# Reading a minibinder interface on an EthD domain protein

One aspartate stands out at this site: it lies in a β-strand, with both its side chain and its backbone within reach of a binder. It belongs to the target, an EthD domain-containing protein from Pseudomonadota, here paired with a helical minibinder of 71 residues.

Target sequence: MRKRVIVAALMAWPLAAGAQTAAPEPRAEPVVVESYYRIRWGGMGEFMELYRRNHAPVLEAMQARGFITGIEIEQPFTHMAGDQRWDLRVTITYRDADAALGPEYGAAAEAEMDRLYTDVAGHTAEEARRFSLVEEHWDVVVEAAD

Starting binder: SSSALKRRLLRLLAAATQIDDPEEADAIFSSPDFPALKKLLDSPPARALAGSDIVFFARRKLEANPEYARR

Structure prediction before any mutation:
Amino acid sequence: MRKRVIVAALMAWPLAAGAQTAAPEPRAEPVVVESYYRIRWGGMGEFMELYRRNHAPVLEAMQARGFITGIEIEQPFTHMAGDQRWDLRVTITYRDADAALGPEYGAAAEAEMDRLYTDVAGHTAEEARRFSLVEEHWDVVVEAAD
Amino acid sequence: SSSALKRRLLRLLAAATQIDDPEEADAIFSSPDFPALKKLLDSPPARALAGSDIVFFARRKLEANPEYARR
């Protein structure tokens, strides 16, 4: 019976492979980073312009590729003072740790920057300017408390 | 695994960005993972990883300690 031979061959292929062994790490372990910026007095307008022009489009492209699954940009509604002042908080959710720090992220981000910014020297100079407006920057990697 | 290492590197990067005094970097340099962190920070792909600003500011904080260049 020709049909029985075909069925047996198909059944042997998918079940014989070790491809069904569980991966060592679950894919559903997102990495959440809260990035805080304290901007030099008077520099917030220029910082936001440079951020929106030269950085946010790269993050959005990485989100479209699935490396980033969430981007939230917030500023304080109420006054903050002293050494705890921050003027901008960006919360980025990465798919997982490999998405955040793996070589695939780096390669994709470089490709998107090359696509978005054909004037590499100009983009580099404007990013250097954006960084120069930052009085302090700190990051917190966060997770659910429960 | 390589994912577990990356989670540890993220913790070191975040800790590095929170350094107030250059001498606080010595705790980062003492980590067993510091050689991997330095390789990440010094490599040409670091421009692409600076698509998140954490790498740029972590490096700047660590470079303020002269020991960084010696390692």
């Amino acid at each position: 019976m020709r049909k029985r031979v075909i069925v047996a061959a198909l059944m042997a292929w998918p079940l014989a492979a070790g491809a069904q062994t569980a991966a060592p790490e679950p894919r559903a372990e997102p990495v959440v980073v809260e990035s805080y910026y304290r901007i030099r007095w008077g520099g917030m307008g220029e910082f936001m312009e440079l951020y929106r022009r030269n950085h946010a489009p790269v993050l959005e492209a990485m989100q479209a590729r699935g490396f980033i699954t969430g981007i939230e940009i917030e500023q304080p509604f109420t006054h903050m003072a002293g050494d705890q002042r921050w003027d901008l908080r960006v919360t980025i959710t990465y798919r997982d740790a490999d998405a955040a720090l793996g070589p695939e992220y780096g390669a994709a981000a470089e490709a998107e920057m090359d696509r978005l910014y054909t004037d590499v020297a100009g983009h580099t100079a404007e990013e250097a300017r954006r960084f120069s407006l930052v009085e302090e920057h700190w990051d917190v990697v966060v997770e659910a408390a429960d | 695994s390589s994912s577990a290492l990356k989670r540890r590197l993220l913790r070191l990067l975040a800790a590095a960005t929170q350094i107030d005094d250059p001498e606080e970097a010595d705790a980062i340099f003492s980590s067993p993972d510091f050689p991997a962190l330095k390789k990440l920070l010094d490599s040409p792909p670091a421009r692409a990883l600076a698509g998140s600003d954490i790498v740029f500011f972590a490096r700047r904080k660590l470079e303020a300690n002269p020991e960084y260049a010696r390692r």

All structures and outcomes here are computed, so each verdict reflects a prediction and not an assay.

Initially, binder helix 1 runs from the target's A97–G102 patch to its strand at W138 and D139. Helix 4 sits by target G106 and M113, and helix 5 covers target Y37, R130, F131 and the start of that strand. Every edit is in the binder, and each variant is built on and compared with the running best.

## 1. Q18N+K61V

Q18, in helix 1, hydrogen-bonds to the backbone of target D139, while K61, in helix 5, forms a salt bridge with target E136. The pair of edits is predicted to be deleterious.

N18 rests against target W138 without the hydrogen bond, perhaps because it is too short, and V61 has no lasting contact. Either loss could be responsible.

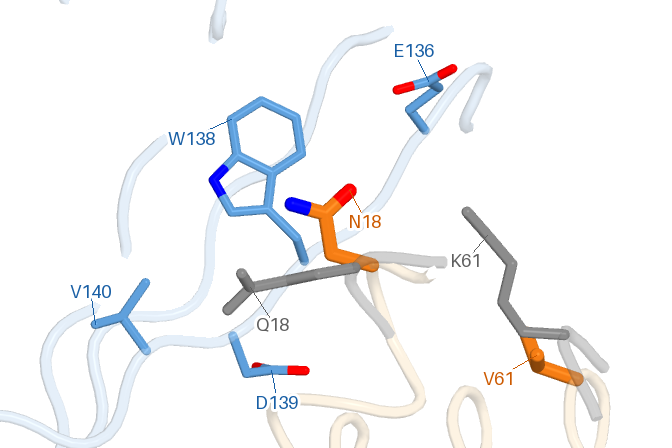
Q18N+K61V near target E136, W138 and D139, with old side chains gray, new ones orange and target residues blue. Here and below, any dashes link polar atoms that lie close in one sampled model; a bond that most other predictions lack is treated as absent in the text.

## 2. K6E+L49F

K6, in helix 1, lies against target A97, D98, L101 and G102 and pairs with D98's charge. Loop residue L49 only grazes target A100, L101 and Y105. The combination is predicted to be neutral, and the starting design stays.

E6 keeps A97 and L101 despite bringing like charge near D98, and F49 finds no regular partner. The original salt bridge seems dispensable.

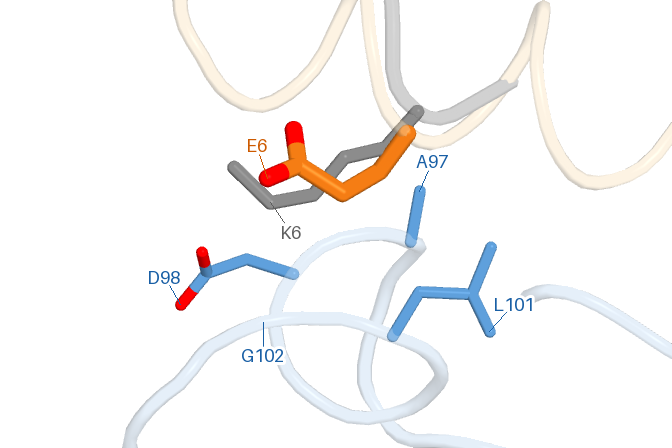
K6E beside target A97, D98, L101 and G102.

## 3. I54V

I54, in helix 5, leans on target D139. Computed binding hardly moves with valine, so the edit is not kept.

V54 still reaches D139, suggesting that isoleucine's extra carbon adds little.

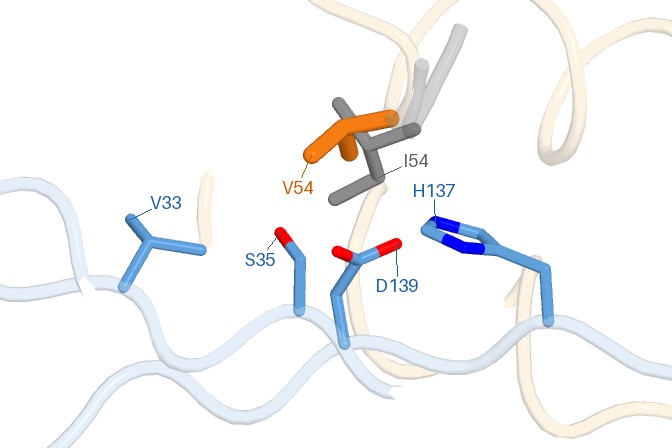
I54V with target V33, H137 and D139.

## 4. K6P+K61P

K6 covers the target's A97–G102 patch, and K61 pairs with target E136. With prolines at both, computed binding goes down sharply.

P6 touches only A97, P61 has no stable contact, and binder T17 loses target W138. Proline lacks the amide hydrogen that a helix needs, so distortion of either helix may add to the lost contacts.

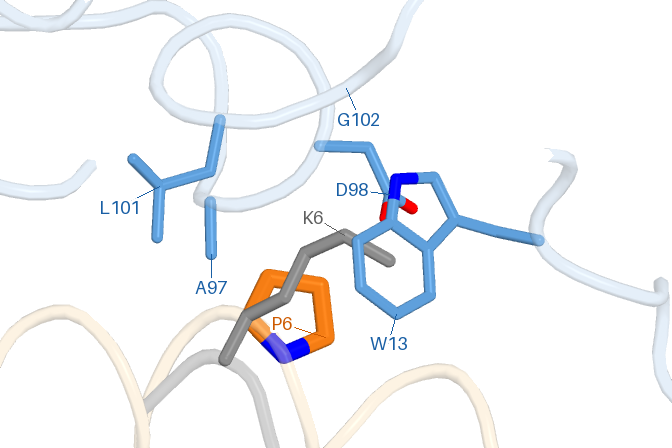
K6P near target A97, D98, L101 and G102.

## 5. L10V+A14K

Both positions are in helix 1, where L10 nestles against target V31 and L101 and A14 meets target D139. The result is computed to be strongly unfavorable.

The model cannot place this binder reliably, leaving no new contacts to read. Valine may underfill the hydrophobic spot, or lysine may crowd a space that suited alanine.

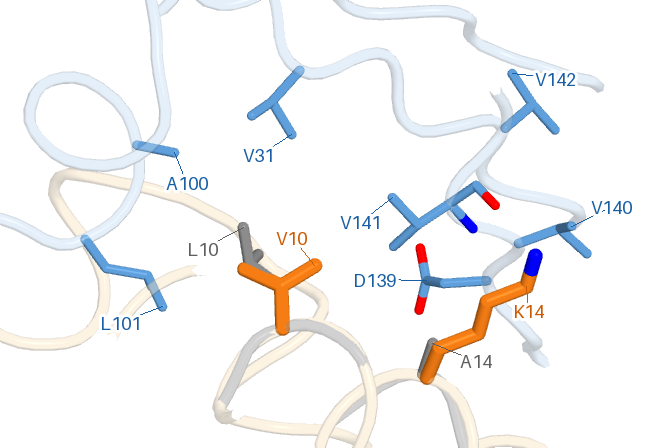
L10V+A14K overlaid on the earlier pose, near target V31, L101 and D139.

## 6. K6Y

Here only K6 changes, the lysine that spans target A97, D98, L101 and G102 and forms a salt bridge with D98. Tyrosine is predicted to be beneficial, and this variant becomes the running best.

Y6 covers the same residues without the salt bridge. Binder R7 also gains contact with target A97, and binder R47 hydrogen-bonds to target H123. A broad ring probably suits this shallow patch better than a flexible chain, which fits the earlier hint that positive charge is optional.

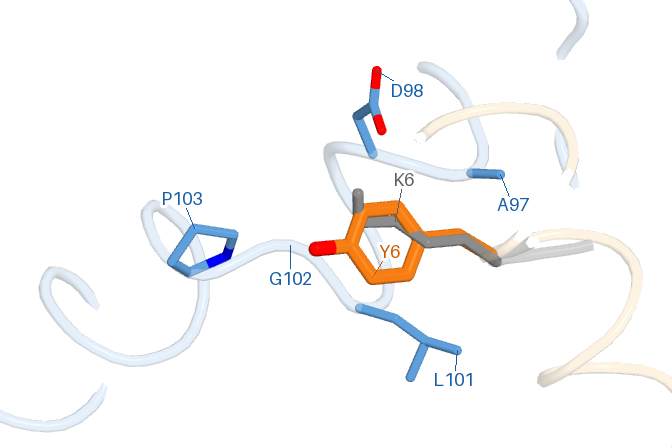
K6Y against target A97, D98, L101 and G102.

## 7. S2N+D53L

S2, in helix 1, just brushes target D98. D53, in helix 5, hydrogen-bonds to target Y37, touches H55 and forms a salt bridge with R130. These edits are predicted to be severely deleterious.

No trustworthy pose emerges. D53L is the likelier cause, since leucine can make neither polar interaction, but it is not tested alone.

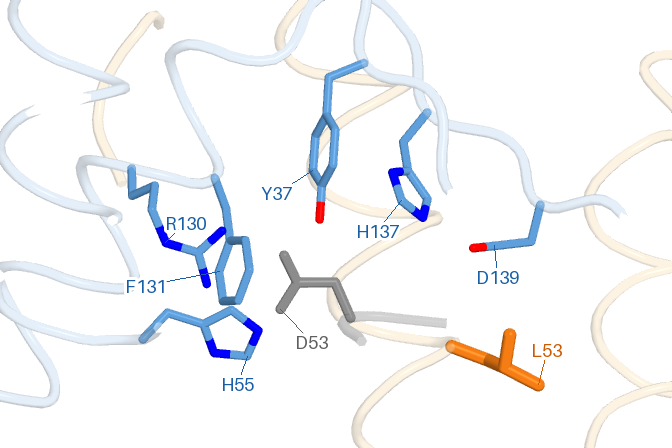
D53L overlaid on the earlier pose, among target Y37, H55, R130 and F131.

## 8. S2A+L40F

S2 is at the fringe of target D98, and L40, in helix 3, contacts target L101. Computed binding is essentially unchanged, and neither edit is retained.

A2 has no persistent contact, while F40 takes over the contact with L101. Apparently either hydrophobic side chain serves at position 40.

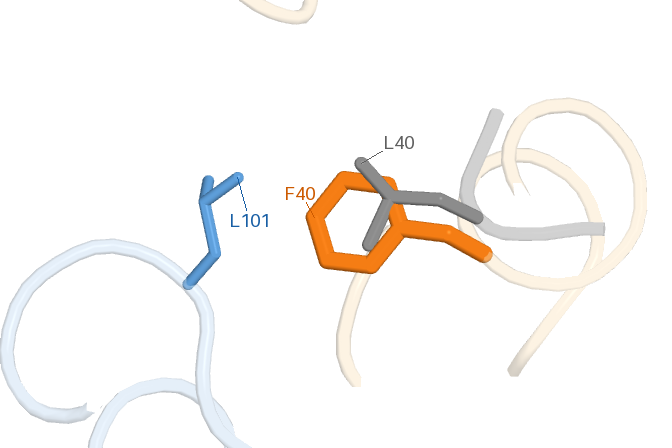
L40F next to target L101.

## 9. A48R

A48, in helix 4, makes only glancing contact with target G106, E110 and M113. Computed binding goes up with arginine, and A48R joins K6Y in the running best.

R48 lies along target E110 and forms salt bridges with E110 and D114. Its neighbors rearrange: binder P45 gains target G106, L49 gains F131 and A50 gains A109, while binder R47 gives up target M113, D114 and H123. A long cationic side chain plausibly suits this acidic helix face, though the rearrangement may contribute too.

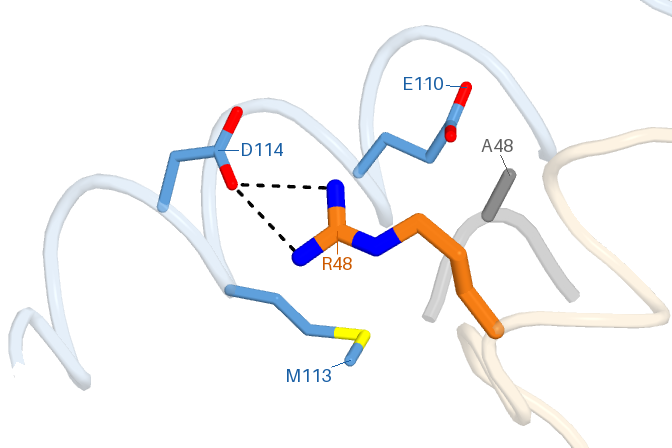
A48R with target E110, M113 and D114, the old binder overlaid on the new pose.

## 10. A50E+I54V

A50, in the loop after helix 4, sits against target A109 and E110, and I54 touches target D139. Together the edits are computed to be highly unfavorable.

E50 holds no consistent contact, binder P45 loses target E110, and V54 keeps D139. Since I54V was neutral in the starting design, suspicion falls on the glutamate.

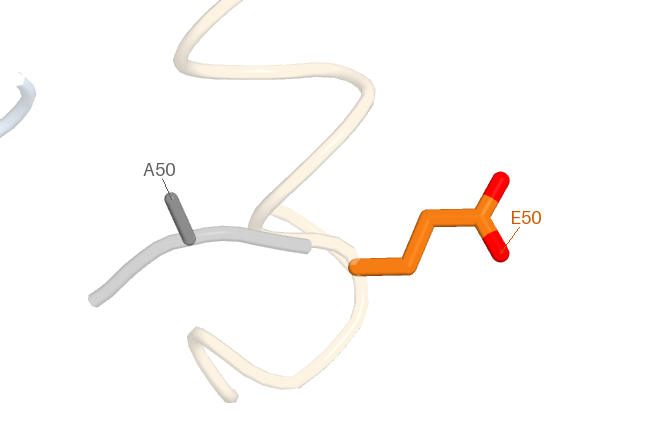
A50E with the old binder overlaid on the new pose and no target residue close enough to draw.

## 11. F57H

F57, in helix 5, fits against target F131, V134 and H137. Histidine here is predicted to be deleterious.

H57 keeps F131 and H137 and adds a hydrogen bond to target D139, but lets go of V134. Binder D53 loses its bonds to target Y37 and R130, and binder L49 loses F131. Scattered gains, including a salt bridge from binder R7 to target E143, do not compensate. The larger, less polar phenyl ring probably seats helix 5 better.

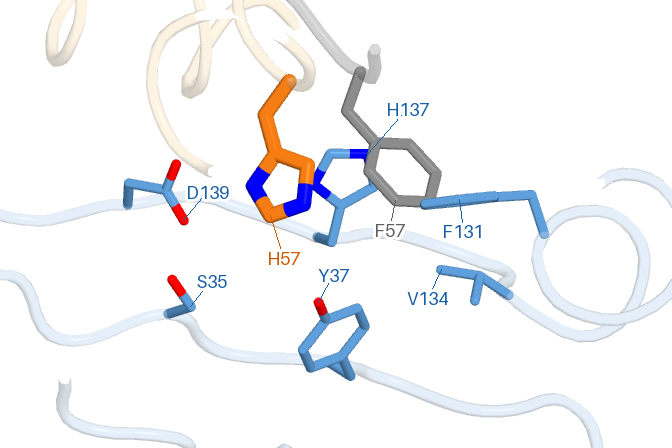
F57H among target F131, V134, H137 and D139.

## 12. A50E

This variant changes only A50, the loop alanine against target A109 and E110. Computed binding goes down steeply.

Again E50 has no settled partner and binder P45 loses E110, so this edit suffices for a large drop. Glutamate likely brings both excess bulk and an unwelcome charge beside the acidic target helix.

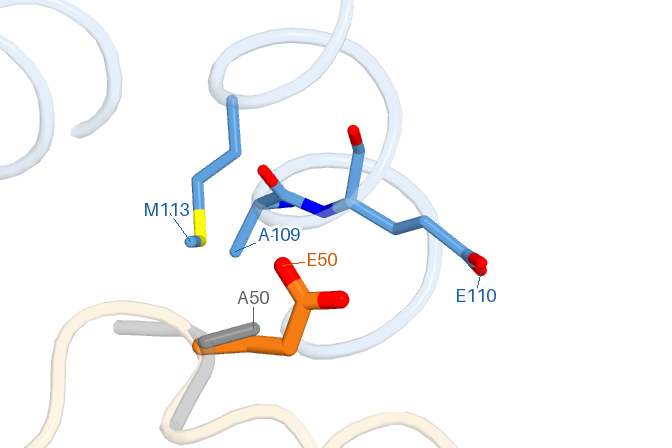
A50E near target A109, E110 and M113.

## 13. S2P+A50E

S2 skims target D98, while A50 contacts target A109 and E110. The prediction is strongly deleterious.

P2 still skims D98, and E50 only brushes target H55 and F131. The backbone of binder G51 gains a hydrogen bond to H55, but binder P45, L49 and D53 lose contact with target E110, F131 and H55, respectively. S2P evidently does not rescue A50E.

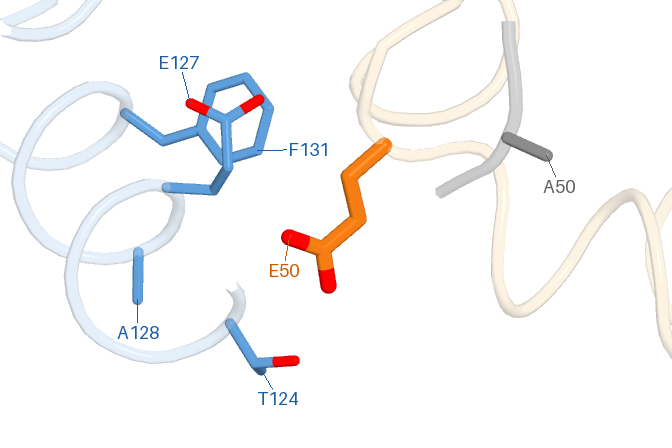
A50E near target E127 and F131, the old binder overlaid on the new pose.

## 14. L10Y

L10 sits in helix 1 against target V31 and L101. The switch to tyrosine is computed to be unfavorable.

Y10 reaches target V33, L101, D139 and V141 and hydrogen-bonds to D139. However, binder T17 and Q18 both lose their hydrogen bonds to the D139 backbone. The ring may nudge helix 1 out of position, a reminder that one side chain's new contacts can come at its neighbors' expense.

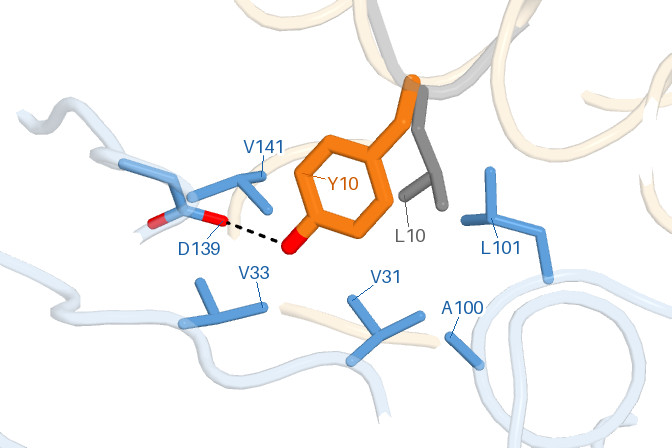
L10Y among target V31, V33, L101, D139 and V141.

## 15. R48E

R48 forms salt bridges with target E110 and D114. Computed binding goes down when its charge is reversed.

E48 keeps no dependable contact, binder P45 leaves target G106 and E110, and binder A50 also loses E110. Together with the alanine and arginine results, this points to a preference for positive charge here.

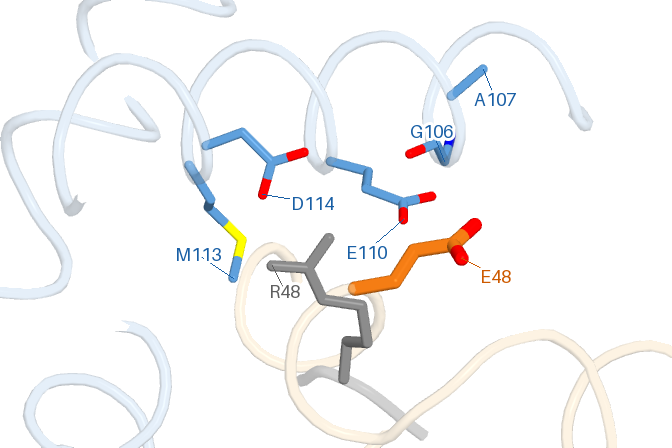
R48E facing target E110, M113 and D114.

## 16. F57L

The F57 ring contacts target F131, V134 and H137. Leucine is predicted to be deleterious by a wide margin.

The pose shifts, leaving L57 against target W138. Binder L49 loses target F131, and binder D53 loses H55 and the R130 salt bridge. Hydrophobicity alone seems insufficient: histidine, which keeps a flat ring, is predicted to cost less.

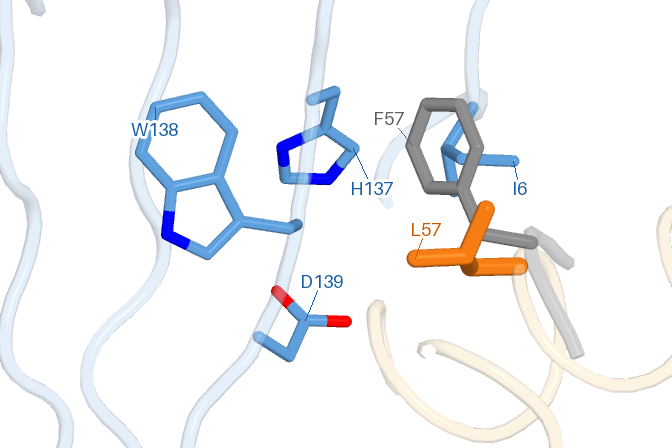
F57L near target H137, W138 and D139, the old binder overlaid on the new pose.

## 17. T17K

T17, in helix 1, touches target W138 and hydrogen-bonds to the D139 backbone. Lysine is computed to be very unfavorable.

K17 keeps W138 but not the hydrogen bond. Binder Q18 loses its own bond to that backbone, and binder D53 loses target F131. Threonine's short reach probably lets the helix lie close to the strand in a way lysine cannot.

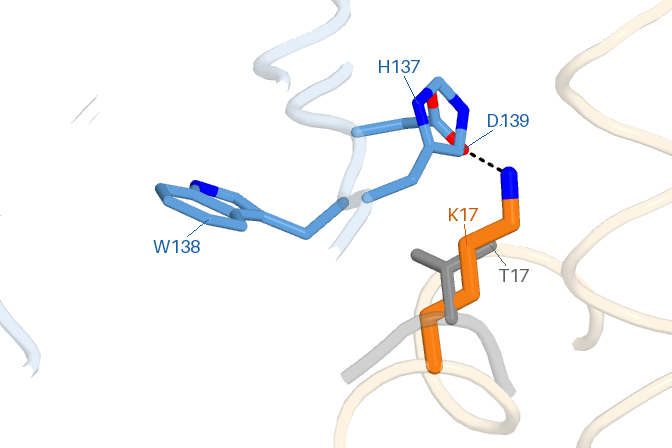
T17K beside target H137, W138 and D139.

## 18. Y6N+F57E

Y6 covers target A97, D98, L101 and G102, and F57 meets target F131, V134 and H137. With both rings replaced, computed binding goes down a long way.

N6 retains A97 and L101 and hydrogen-bonds to D98, while E57 retains only H137. The salt bridge from binder K61 to target E136 also disappears. The earlier results at 57 make glutamate a strong suspect, although losing tyrosine may matter too.

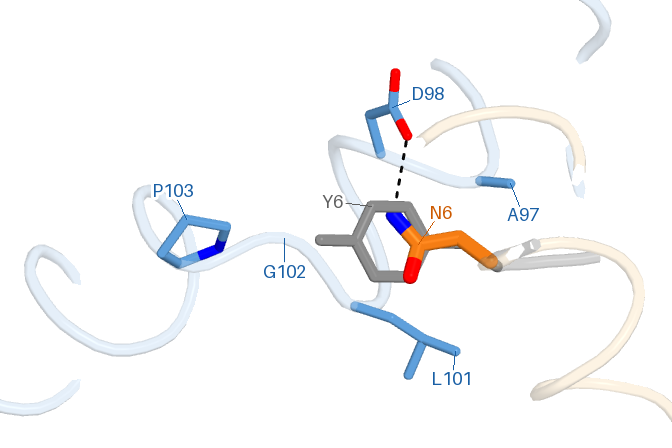
Y6N against target A97, D98, L101 and G102.

## 19. D20R+I54M

D20 lies in a loop with no sustained target contact, and I54 rests on target D139. This pairing is predicted to be beneficial and becomes the running best.

R20 likewise stays clear of the target and M54 still touches D139, so the contacts do not explain the gain. Methionine might fit more closely, or the charge reversal might act at a distance, but neither edit is isolated.

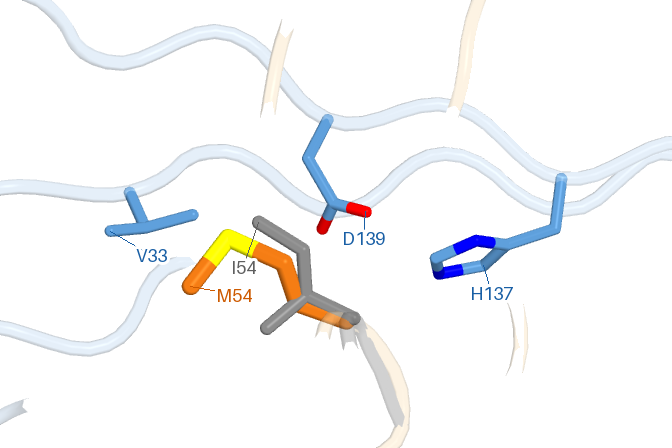
I54M with target V33, H137 and D139.

## The resulting design

The best design overall carries K6Y+D20R+A48R+I54M. Its modelled interface is confident, and its predicted binding is far better than that of the starting design.

Final binder: SSSALYRRLLRLLAAATQIRDPEEADAIFSSPDFPALKKLLDSPPARRLAGSDMVFFARRKLEANPEYARR

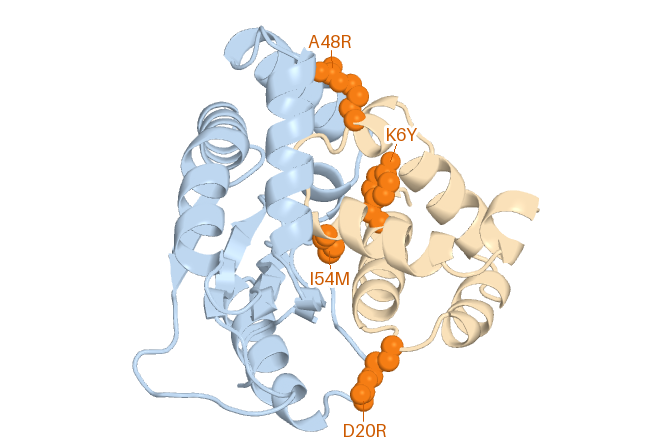
The whole final complex, with the target pale blue, the binder pale orange and side chains that differ from the start as orange spheres.

## What this target wants

Along binder helix 1, the predictions favor tyrosine at 6 over the target's A97–G102 patch and leucine at 10 against target V31 and L101. They also favor keeping T17 and Q18, whose hydrogen bonds to the target D139 backbone are lost in several poorer variants.

Opposite the target's acidic E110 and D114, they favor arginine at binder position 48, with a small, uncharged alanine at 50.

In helix 5, they favor phenylalanine at 57 against target F131, V134 and H137. Keeping D53 for target Y37 and R130, and K61 for target E136, looks prudent, though both were changed only alongside other edits. Position 54 accepts several hydrophobic side chains, with methionine favored in company with R20. Binder positions 2 and 40 appear tolerant.

The predictions argue against glutamate at 48 or 50, tyrosine at 10, lysine at 17, histidine or leucine at 57, and the paired prolines within helices 1 and 5. A new hydrogen bond is not predicted to pay off when it costs established ones nearby.